# Minibinder variants against a tautomerase cis-CaaD-like protein

The target is a tautomerase cis-CaaD-like domain-containing protein from leotiomyceta.

Target sequence: MPTWDIKHSPNTITAAEKEQLAKSITSLYVSRGLPAFYVQIHFSEDIPGTAFVGGEPHANFAAVTIYHVARAFKSDEAKRRFLASVDEILNPVFEPKGMDWEYFIAEASRDLWKMNGLVPPEPGSEGEKKWAEVNKAVKL

Starting binder sequence: SRAELEAELEQLRRRSQALYKLIAAVLSSPGGGDDFEGQPPPEGSEEFRRRVREAADANADFLERVLRDVRAQIREVRRRLQ

In silico complex, binder last:
């Protein structure tokens, strides 16, 4: 249910960096109570010559789209703290390379969400604890 | 080329600095936030709090391994510039 689409310029993120990002991003949500397997991260490279920023070709860019389903932030302060945590995770990869990078978080309704054909349990419920323990969507 | 190696070295140095700051942040302010509506950690759950602490420690340990690898790469690039 947090889904991160990390689209980036060719040859700008190594396999080791992808693993670092995957572990740090997963920890970000697990530390906030979500089951680990809810976190999905997809890396994709731009096809050379097909990415434009400001109407110009760009060969050193990362466009990150973050989807949160059924999880709204409690306050503007919670948003700021969360974005600061995201910055701490992304900076070690993007900033040393002089990349331009952008992310945003889009929120989606719990009512339009399924995993393996199942309706996910409520946050903090015994069902969610079960899913977290087996790290998988299972019938309850 | 030498110019390519010098650029790589500068990139690696900046990455090591950013990693060092991230590790310090993780260790000084362990994760676990009450940021989401309807997703509070279970009240009074010592097991949950322990899992949060363990995840933060594991993340720091992983980042420290990444930092060691980056530092090894810095040493190798420096050797090639000799």
């Amino acid at each position: 249910m947090p889904t991160w689409d990390i689209k980036h310029s060719p040859n700008t993120i190594t396999a080791a960096e992808k693993e670092q990002l995957a572990k740090s991003i997963t920890s970000l949500y697990v530390s906030r109570g979500l089951p680990a397997f809810y976190v999905q991260i997809h890396f994709s490279e731009d096809i050379p010559g097909t990415a434009f920023v400001g109407g110009e070709p760009h060969a050193n860019f990362a466009a990150v789209t973050i989807y949160h389903v059924a999880r709204a932030f409690k306050s503007d302060e919670a948003k700021r703290r969360f974005l600061a945590s995201v910055d701490e995770i992304l900076n070690p990869v993007f900033e040393p390379k002089g990349m331009d990078w952008e992310y945003f978080i889009a929120e989606a309704s719990r009512d339009l969400w399924k995993m393996n054909g199942l309706v996910p349990p409520e946050p903090g419920s015994e069902g969610e604890k079960k899913w977290a323990e087996v790290n998988k969507a299972v019938k309850l | 080329s030498r110019a390519e190696l010098e650029a790589e070295l500068e990139q690696l140095r900046r990455r090591s600095q950013a990693l060092y700051k991230l590790i310090a942040a993780v260790l000084s302010s362990p994760g676990g936030g009450d940021d989401f509506e309807g997703q509070p950690p279970p009240e009074g759950s010592e097991e949950f709090r322990r899992r949060v602490r363990e995840a933060a420690d594991a993340n720091a340990d992983f980042l420290e391994r990444v930092l060691r690898d980056v530092r090894a790469q810095i040493r190798e690039v420096r050797r090639r510039l000799q």

All structures and effects on binding below are a model's predictions, presumably reasonable but not measured.

## 1. Gly32Thr

Binder Gly32, a loop residue whose backbone hydrogen-bonds to that of target Ser31, becomes threonine. The predicted outcome for binding is essentially no change. Thr32 makes no lasting contact, which suggests that the bond is dispensable. The starting sequence remains the working design.

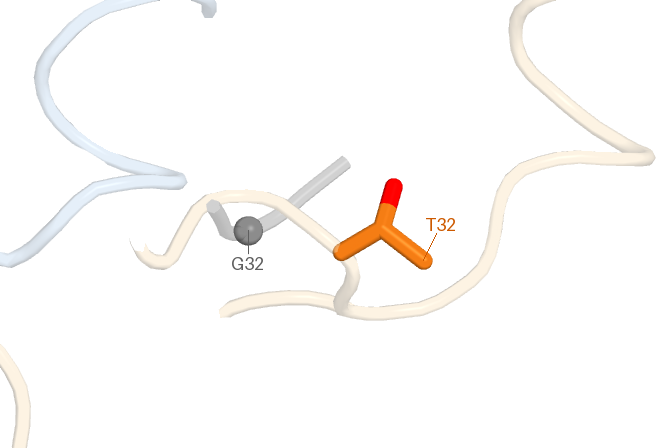
Gly32Thr, with the old binder laid onto the new pose: the old residue is gray, the new one orange, and target residues, blue in close-ups, are too distant to appear here. These views use one predicted model apiece and draw its polar contacts as dashes; a bond that most other predictions lack is treated as absent in the text.

## 2. Arg15Pro

In the binder's first helix, Arg15 forms a salt bridge with target Glu17, hydrogen-bonds to Gln20 and touches Pro96. The Arg15Pro variant is predicted to bind less strongly and is dropped. It cannot be placed reliably on the target. Proline cannot make arginine's polar contacts and likely distorts the helix too.

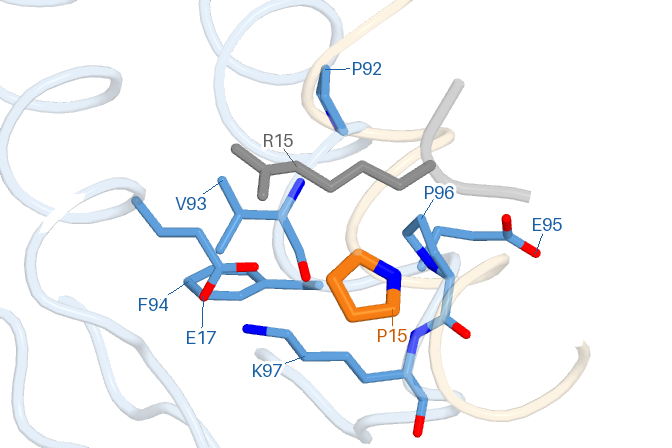
Arg15Pro laid onto the earlier pose, near target Glu17, Pro92, Glu95 and Pro96.

## 3. Arg14Lys

Binder Arg14, also in the first helix, pairs with the charge of target Glu95. Should Arg14Lys be made, recognition of the target is expected to continue much as before. Lys14 rests against target Pro96 without the salt bridge, while binder Leu19 and Gln39 lose touch with target Pro92 and Leu34, respectively. These contacts seem expendable. The swap is not kept.

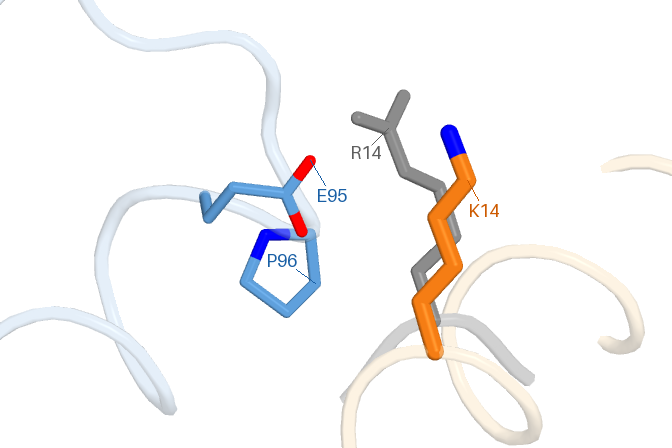
Arg14Lys beside target Glu95 and Pro96.

## 4. Leu22Arg and Phe36Trp

Binder Leu22, in the first helix, lies against target Glu88, Ile89 and Pro92. Binder Phe36 reaches from the loop into a pocket of target Tyr29, Arg32, Leu34, His68, Arg71, Phe73 and Phe82. Between the working design and the Leu22Arg/Phe36Trp variant, the better predicted binder is the working design, which stays. The variant has no dependable bound structure. A charge on a partly nonpolar patch or a crowded pocket could be responsible, but the swaps cannot be separated.

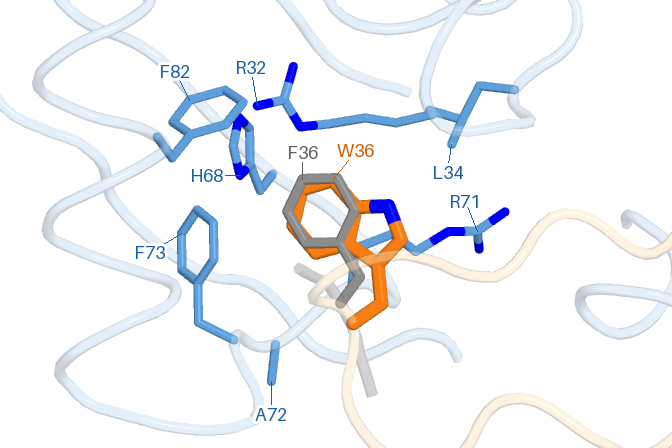
Phe36Trp among target Arg32, His68, Arg71, Phe73 and Phe82.

## 5. Glu37Arg

Binder Glu37, which ties the loop backbone to that of target Ala72 and leans on Lys74, becomes arginine. The computed outcome for binding is a decline, so the swap is discarded. No trustworthy pose emerges. A positive charge may be unwelcome beside target Lys74.

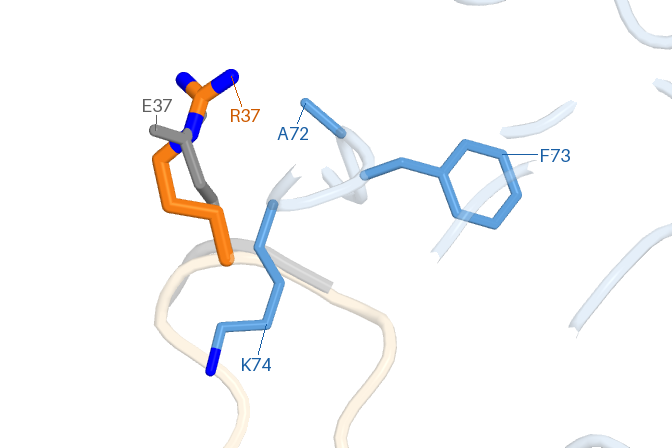
Glu37Arg with target Ala72, Phe73 and Lys74.

## 6. Arg14Leu

Arg14Leu removes the binder charge that pairs with target Glu95. The variant is expected to bind about as strongly as the working design and is not adopted. Leu14 touches target Pro96, and binder Leu19 slips off target Pro92. As with lysine, losing the salt bridge appears to cost little.

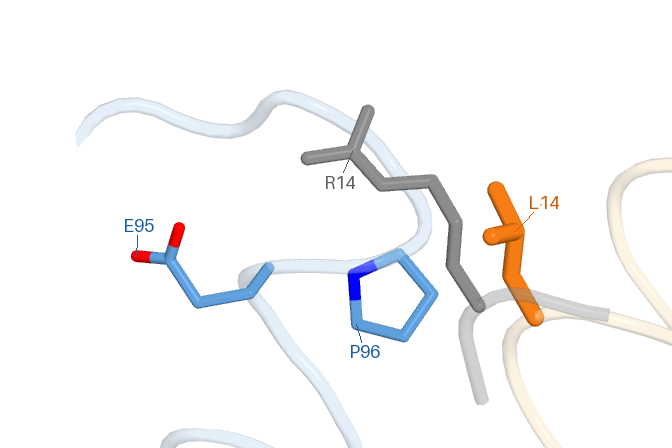
Arg14Leu beside target Glu95 and Pro96.

## 7. Phe36Asp

The ring of binder Phe36 sits among target aromatics that include Phe73 and Phe82. Should Phe36Asp be made, recognition is predicted to deteriorate, so phenylalanine stays. The variant's placement is uncertain. A small, charged carboxylate is probably a poor substitute for a broad nonpolar ring, even with target arginines nearby.

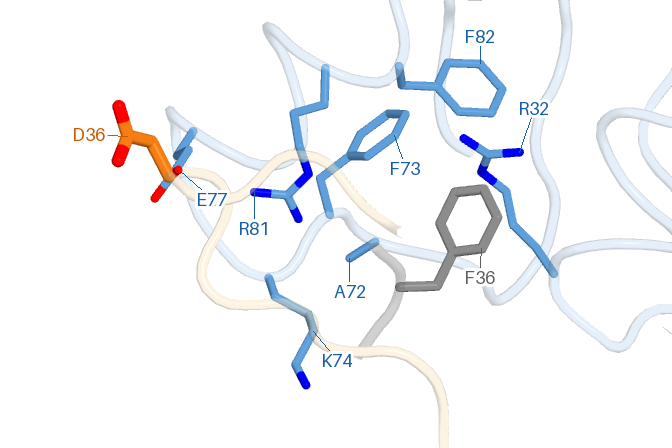
Phe36Asp laid onto the earlier pose, near target Arg32, Phe73, Lys74 and Arg81.

## 8. Phe36Ser

Phe36Ser offers the same target pocket a small, neutral binder side chain. Of the working design and this variant, the working design is expected to bind better and is retained. No convincing complex is found. Since serine is uncharged, lost packing is a likelier common cause than charge alone.

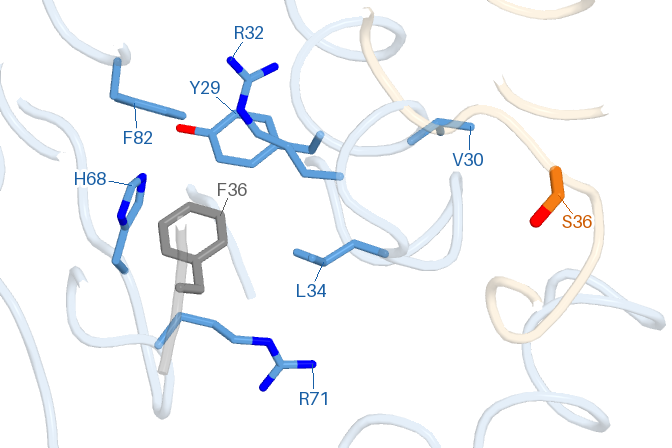
Phe36Ser laid onto the earlier pose, near target Tyr29, Leu34, His68 and Phe82.

## 9. Phe36Gly

Binder Phe36 becomes glycine, giving up the whole side chain that occupies the pocket. The modelled outcome for binding is a decline, and the swap is rejected. The binder finds no clear position, plausibly because the pocket is empty and the loop more flexible.

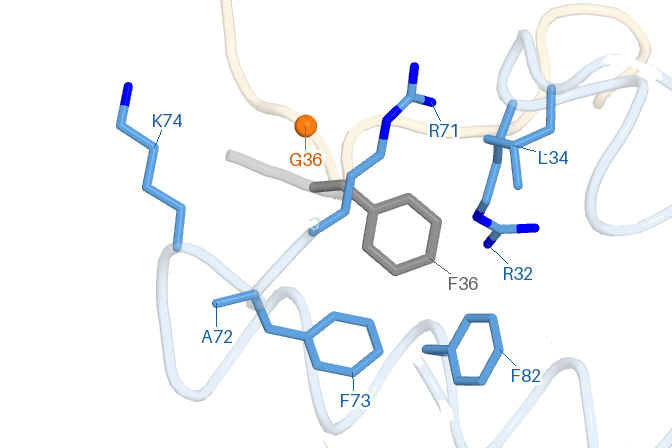
Phe36Gly with target Arg32, Leu34, Arg71, Phe73 and Phe82.

## 10. Asp35Leu

In the binder loop, Asp35 forms salt bridges with target Arg32 and Arg81, touches Ala78 and shares a backbone hydrogen bond with Lys74. The Asp35Leu variant is predicted to bind about as strongly and is not carried forward. Leu35 keeps the backbone bond and nestles against target Arg32, Ala78, Arg81 and Phe82. Binder Phe36 trades target Tyr29 and Arg32 for Ala72, and binder Gly32 releases target Ser31. Nonpolar packing may offset the lost charge pairs.

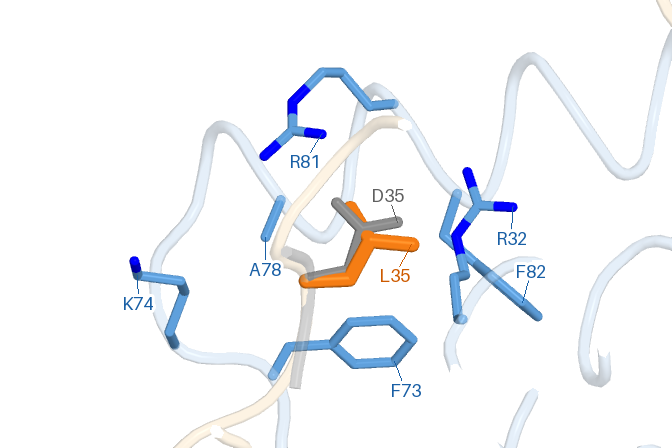
Asp35Leu among target Arg32, Lys74, Ala78, Arg81 and Phe82.

## 11. Gly33Glu

Binder Gly33, in the loop, only grazes target Ser31 and Arg32. Should Gly33Glu be made, recognition is predicted to improve, and this variant becomes the working design. Glu33 lies against target Arg32, while binder Gln39 loses its contacts with target Leu34 and Glu128. Added packing and a negative charge near arginine may explain the gain, although no salt bridge is seen.

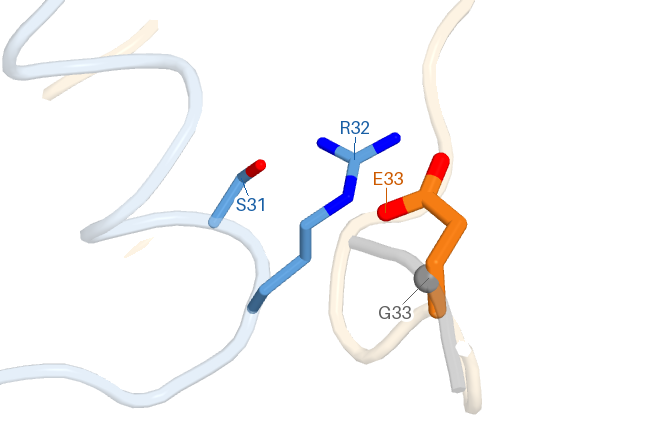
Gly33Glu beside target Ser31 and Arg32.

## 12. Ala25Leu and Phe36Leu

Binder Ala25, in the first helix, brushes target Glu88, and binder Phe36 fills its pocket. Between the working design and the Ala25Leu/Phe36Leu variant, the better predicted binder is the working design, so neither swap is kept. Leu25 meets target Glu88, but Leu36 reaches only target Arg71 and Phe73, and binder Asp35 loses its bridge to target Arg81. An underfilled pocket would fit the earlier results, though Leu25 may share the blame.

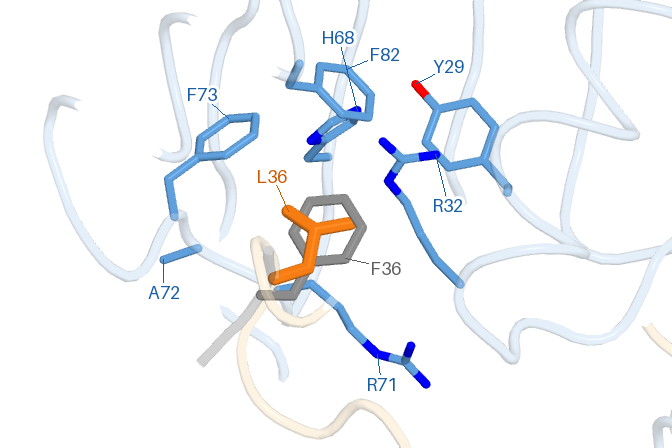
Phe36Leu with target Tyr29, His68, Arg71, Phe73 and Phe82.

## 13. Glu37Ile

Binder Glu37, which contacts target Ala72 and Lys74, becomes isoleucine. The predicted outcome for binding is a steep decline, and glutamate stays. The variant has no reliable pose. Both isoleucine and arginine remove an acid near target Lys74, which may be their shared problem. Isoleucine's branching could also strain the loop backbone.

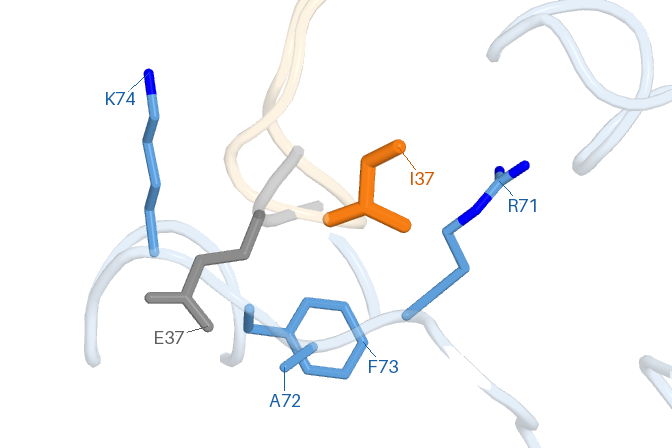
Glu37Ile with target Arg71, Ala72, Phe73 and Lys74.

## 14. Leu19Ser

In the working design's first helix, Leu19 makes only glancing contact with target Gln20 and Pro92. The Leu19Ser variant is expected to bind less strongly and is set aside. Its docking is uncertain, which such faint contacts do not explain. Serine may instead weaken the binder's own helix or core.

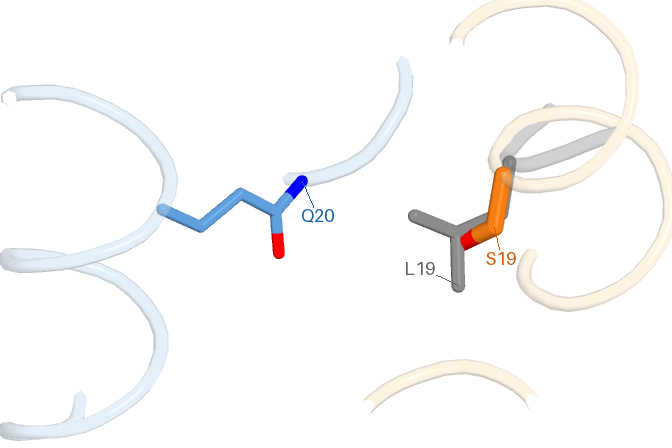
Leu19Ser near target Gln20.

## 15. Asn59Leu

Asn59, in the binder's second helix, skims target Lys23, Ser24 and Ser27. Should Asn59Leu be made, recognition is expected to improve, and the swap joins Gly33Glu in the working design. Leu59 has no persistent target contact, but the binder shifts position. Binder Arg13 gains a salt bridge with target Glu95 and touches Pro96. Binder Gln11 and Arg14 leave target Pro96, and binder Arg15 no longer rests on target Glu17. The benefit seems indirect, perhaps arising from how the binder's helices pack and sit.

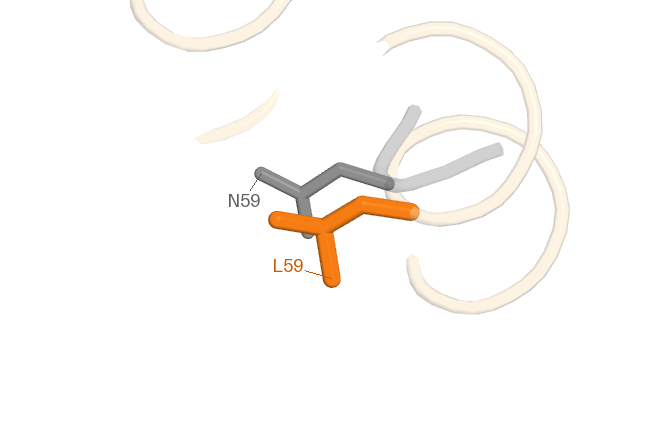
Asn59Leu, with the old binder laid onto the new pose and no target residue near enough to draw.

## 16. Gln17Tyr and Ala24Ile

Along the first helix, binder Gln17 now hydrogen-bonds to the backbone of target Glu88 and touches Pro92, while binder Ala24 meets target Ala84. Between the working design and the Gln17Tyr/Ala24Ile variant, the better predicted binder is the variant, so both swaps carry forward.

Tyr17 hydrogen-bonds to target Asn91 and lies against Glu95, and Ile24 covers target Ala84, Asp87 and Glu88. New hydrogen bonds link binder Tyr20 to target Asp87 and the backbone of binder Ala25 to target Glu88. Binder Leu27 reaches target Ala84, while binder Arg13 leaves target Glu95 and Pro96. The larger side chains likely fit this target helix more closely, though neither can be credited alone.

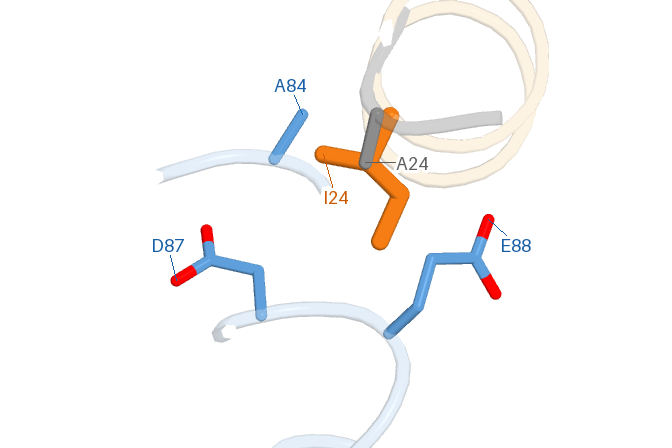
Ala24Ile against target Ala84, Asp87 and Glu88, with the old binder laid onto the new pose.

## 17. Asp61Trp

Binder Asp61, which forms a salt bridge from the second helix to target Arg80, becomes tryptophan. The computed outcome for binding is a large decline, and the swap is dropped. No credible bound arrangement remains. The lost charge pair, the added bulk or both could be the cause.

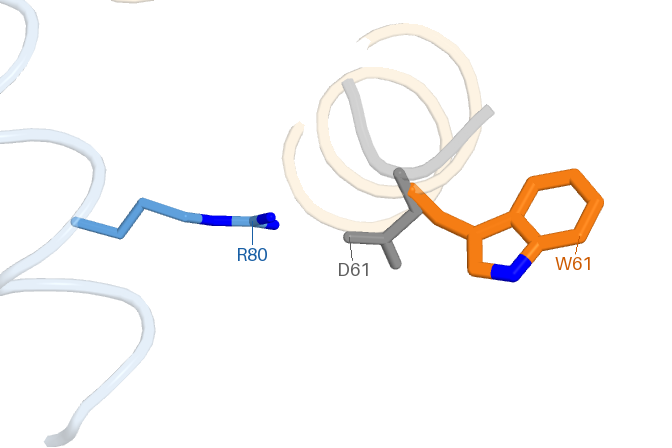
Asp61Trp laid onto the earlier pose, beside target Arg80.

## 18. Glu47Ala

Binder Glu47, in the second helix, has no consistent contact with the target. The Glu47Ala variant is predicted to bind about as strongly, and the working design stands. Ala47 is equally uninvolved, so this side chain seems to matter little to the interface.

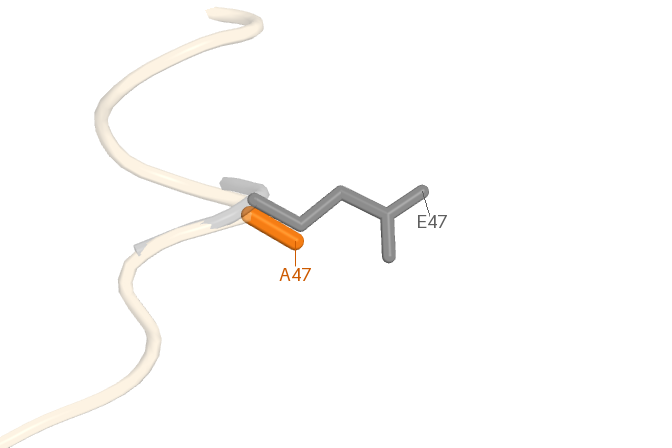
Glu47Ala, with no target residue near enough to draw.

## The final design

The best design carries Gln17Tyr, Ala24Ile, Gly33Glu and Asn59Leu. It is predicted to bind far better than the starting design, and its interface is modelled with confidence.

Final binder sequence: SRAELEAELEQLRRRSYALYKLIIAVLSSPGGEDDFEGQPPPEGSEEFRRRVREAADALADFLERVLRDVRAQIREVRRRLQ

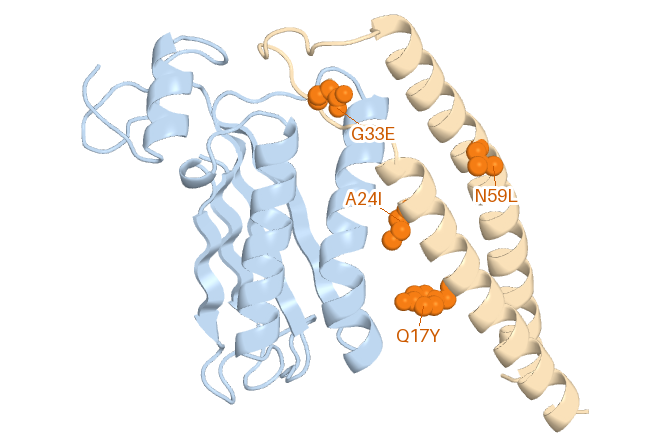
The final complex, with the target pale blue, the binder pale orange and side chains that differ from the start as orange spheres.

## What this target wants from a binder

The predictions favor a loop anchored by binder Phe36, whose ring ends up against target Arg32, His68, Arg71 and Phe73. They also favor binder Glu37 beside target Lys74, with the loop backbone bonded to target Ala72 and Lys74. Binder position 35 accepts aspartate or leucine in the starting design. Glutamate is preferred to glycine at binder position 33, although it is not among the final contacts.

On the binder's first helix, the favored pair is Tyr17 and Ile24, a hydrogen-bonding aromatic and a branched nonpolar residue. With binder Tyr20 and Leu27, they line the target helix from Arg80 to Glu95. The second helix supplies acids: binder Asp61 and Glu64 pair with target Arg80, and binder Asp57 with target Arg81, though only Asp61 is tested by a swap. Leucine is favored at binder positions 19 and 59, probably for structural support.

The predictions argue against small or polar residues at binder position 36, arginine or isoleucine at 37, tryptophan at 61, serine at 19 and proline within the helix at 15.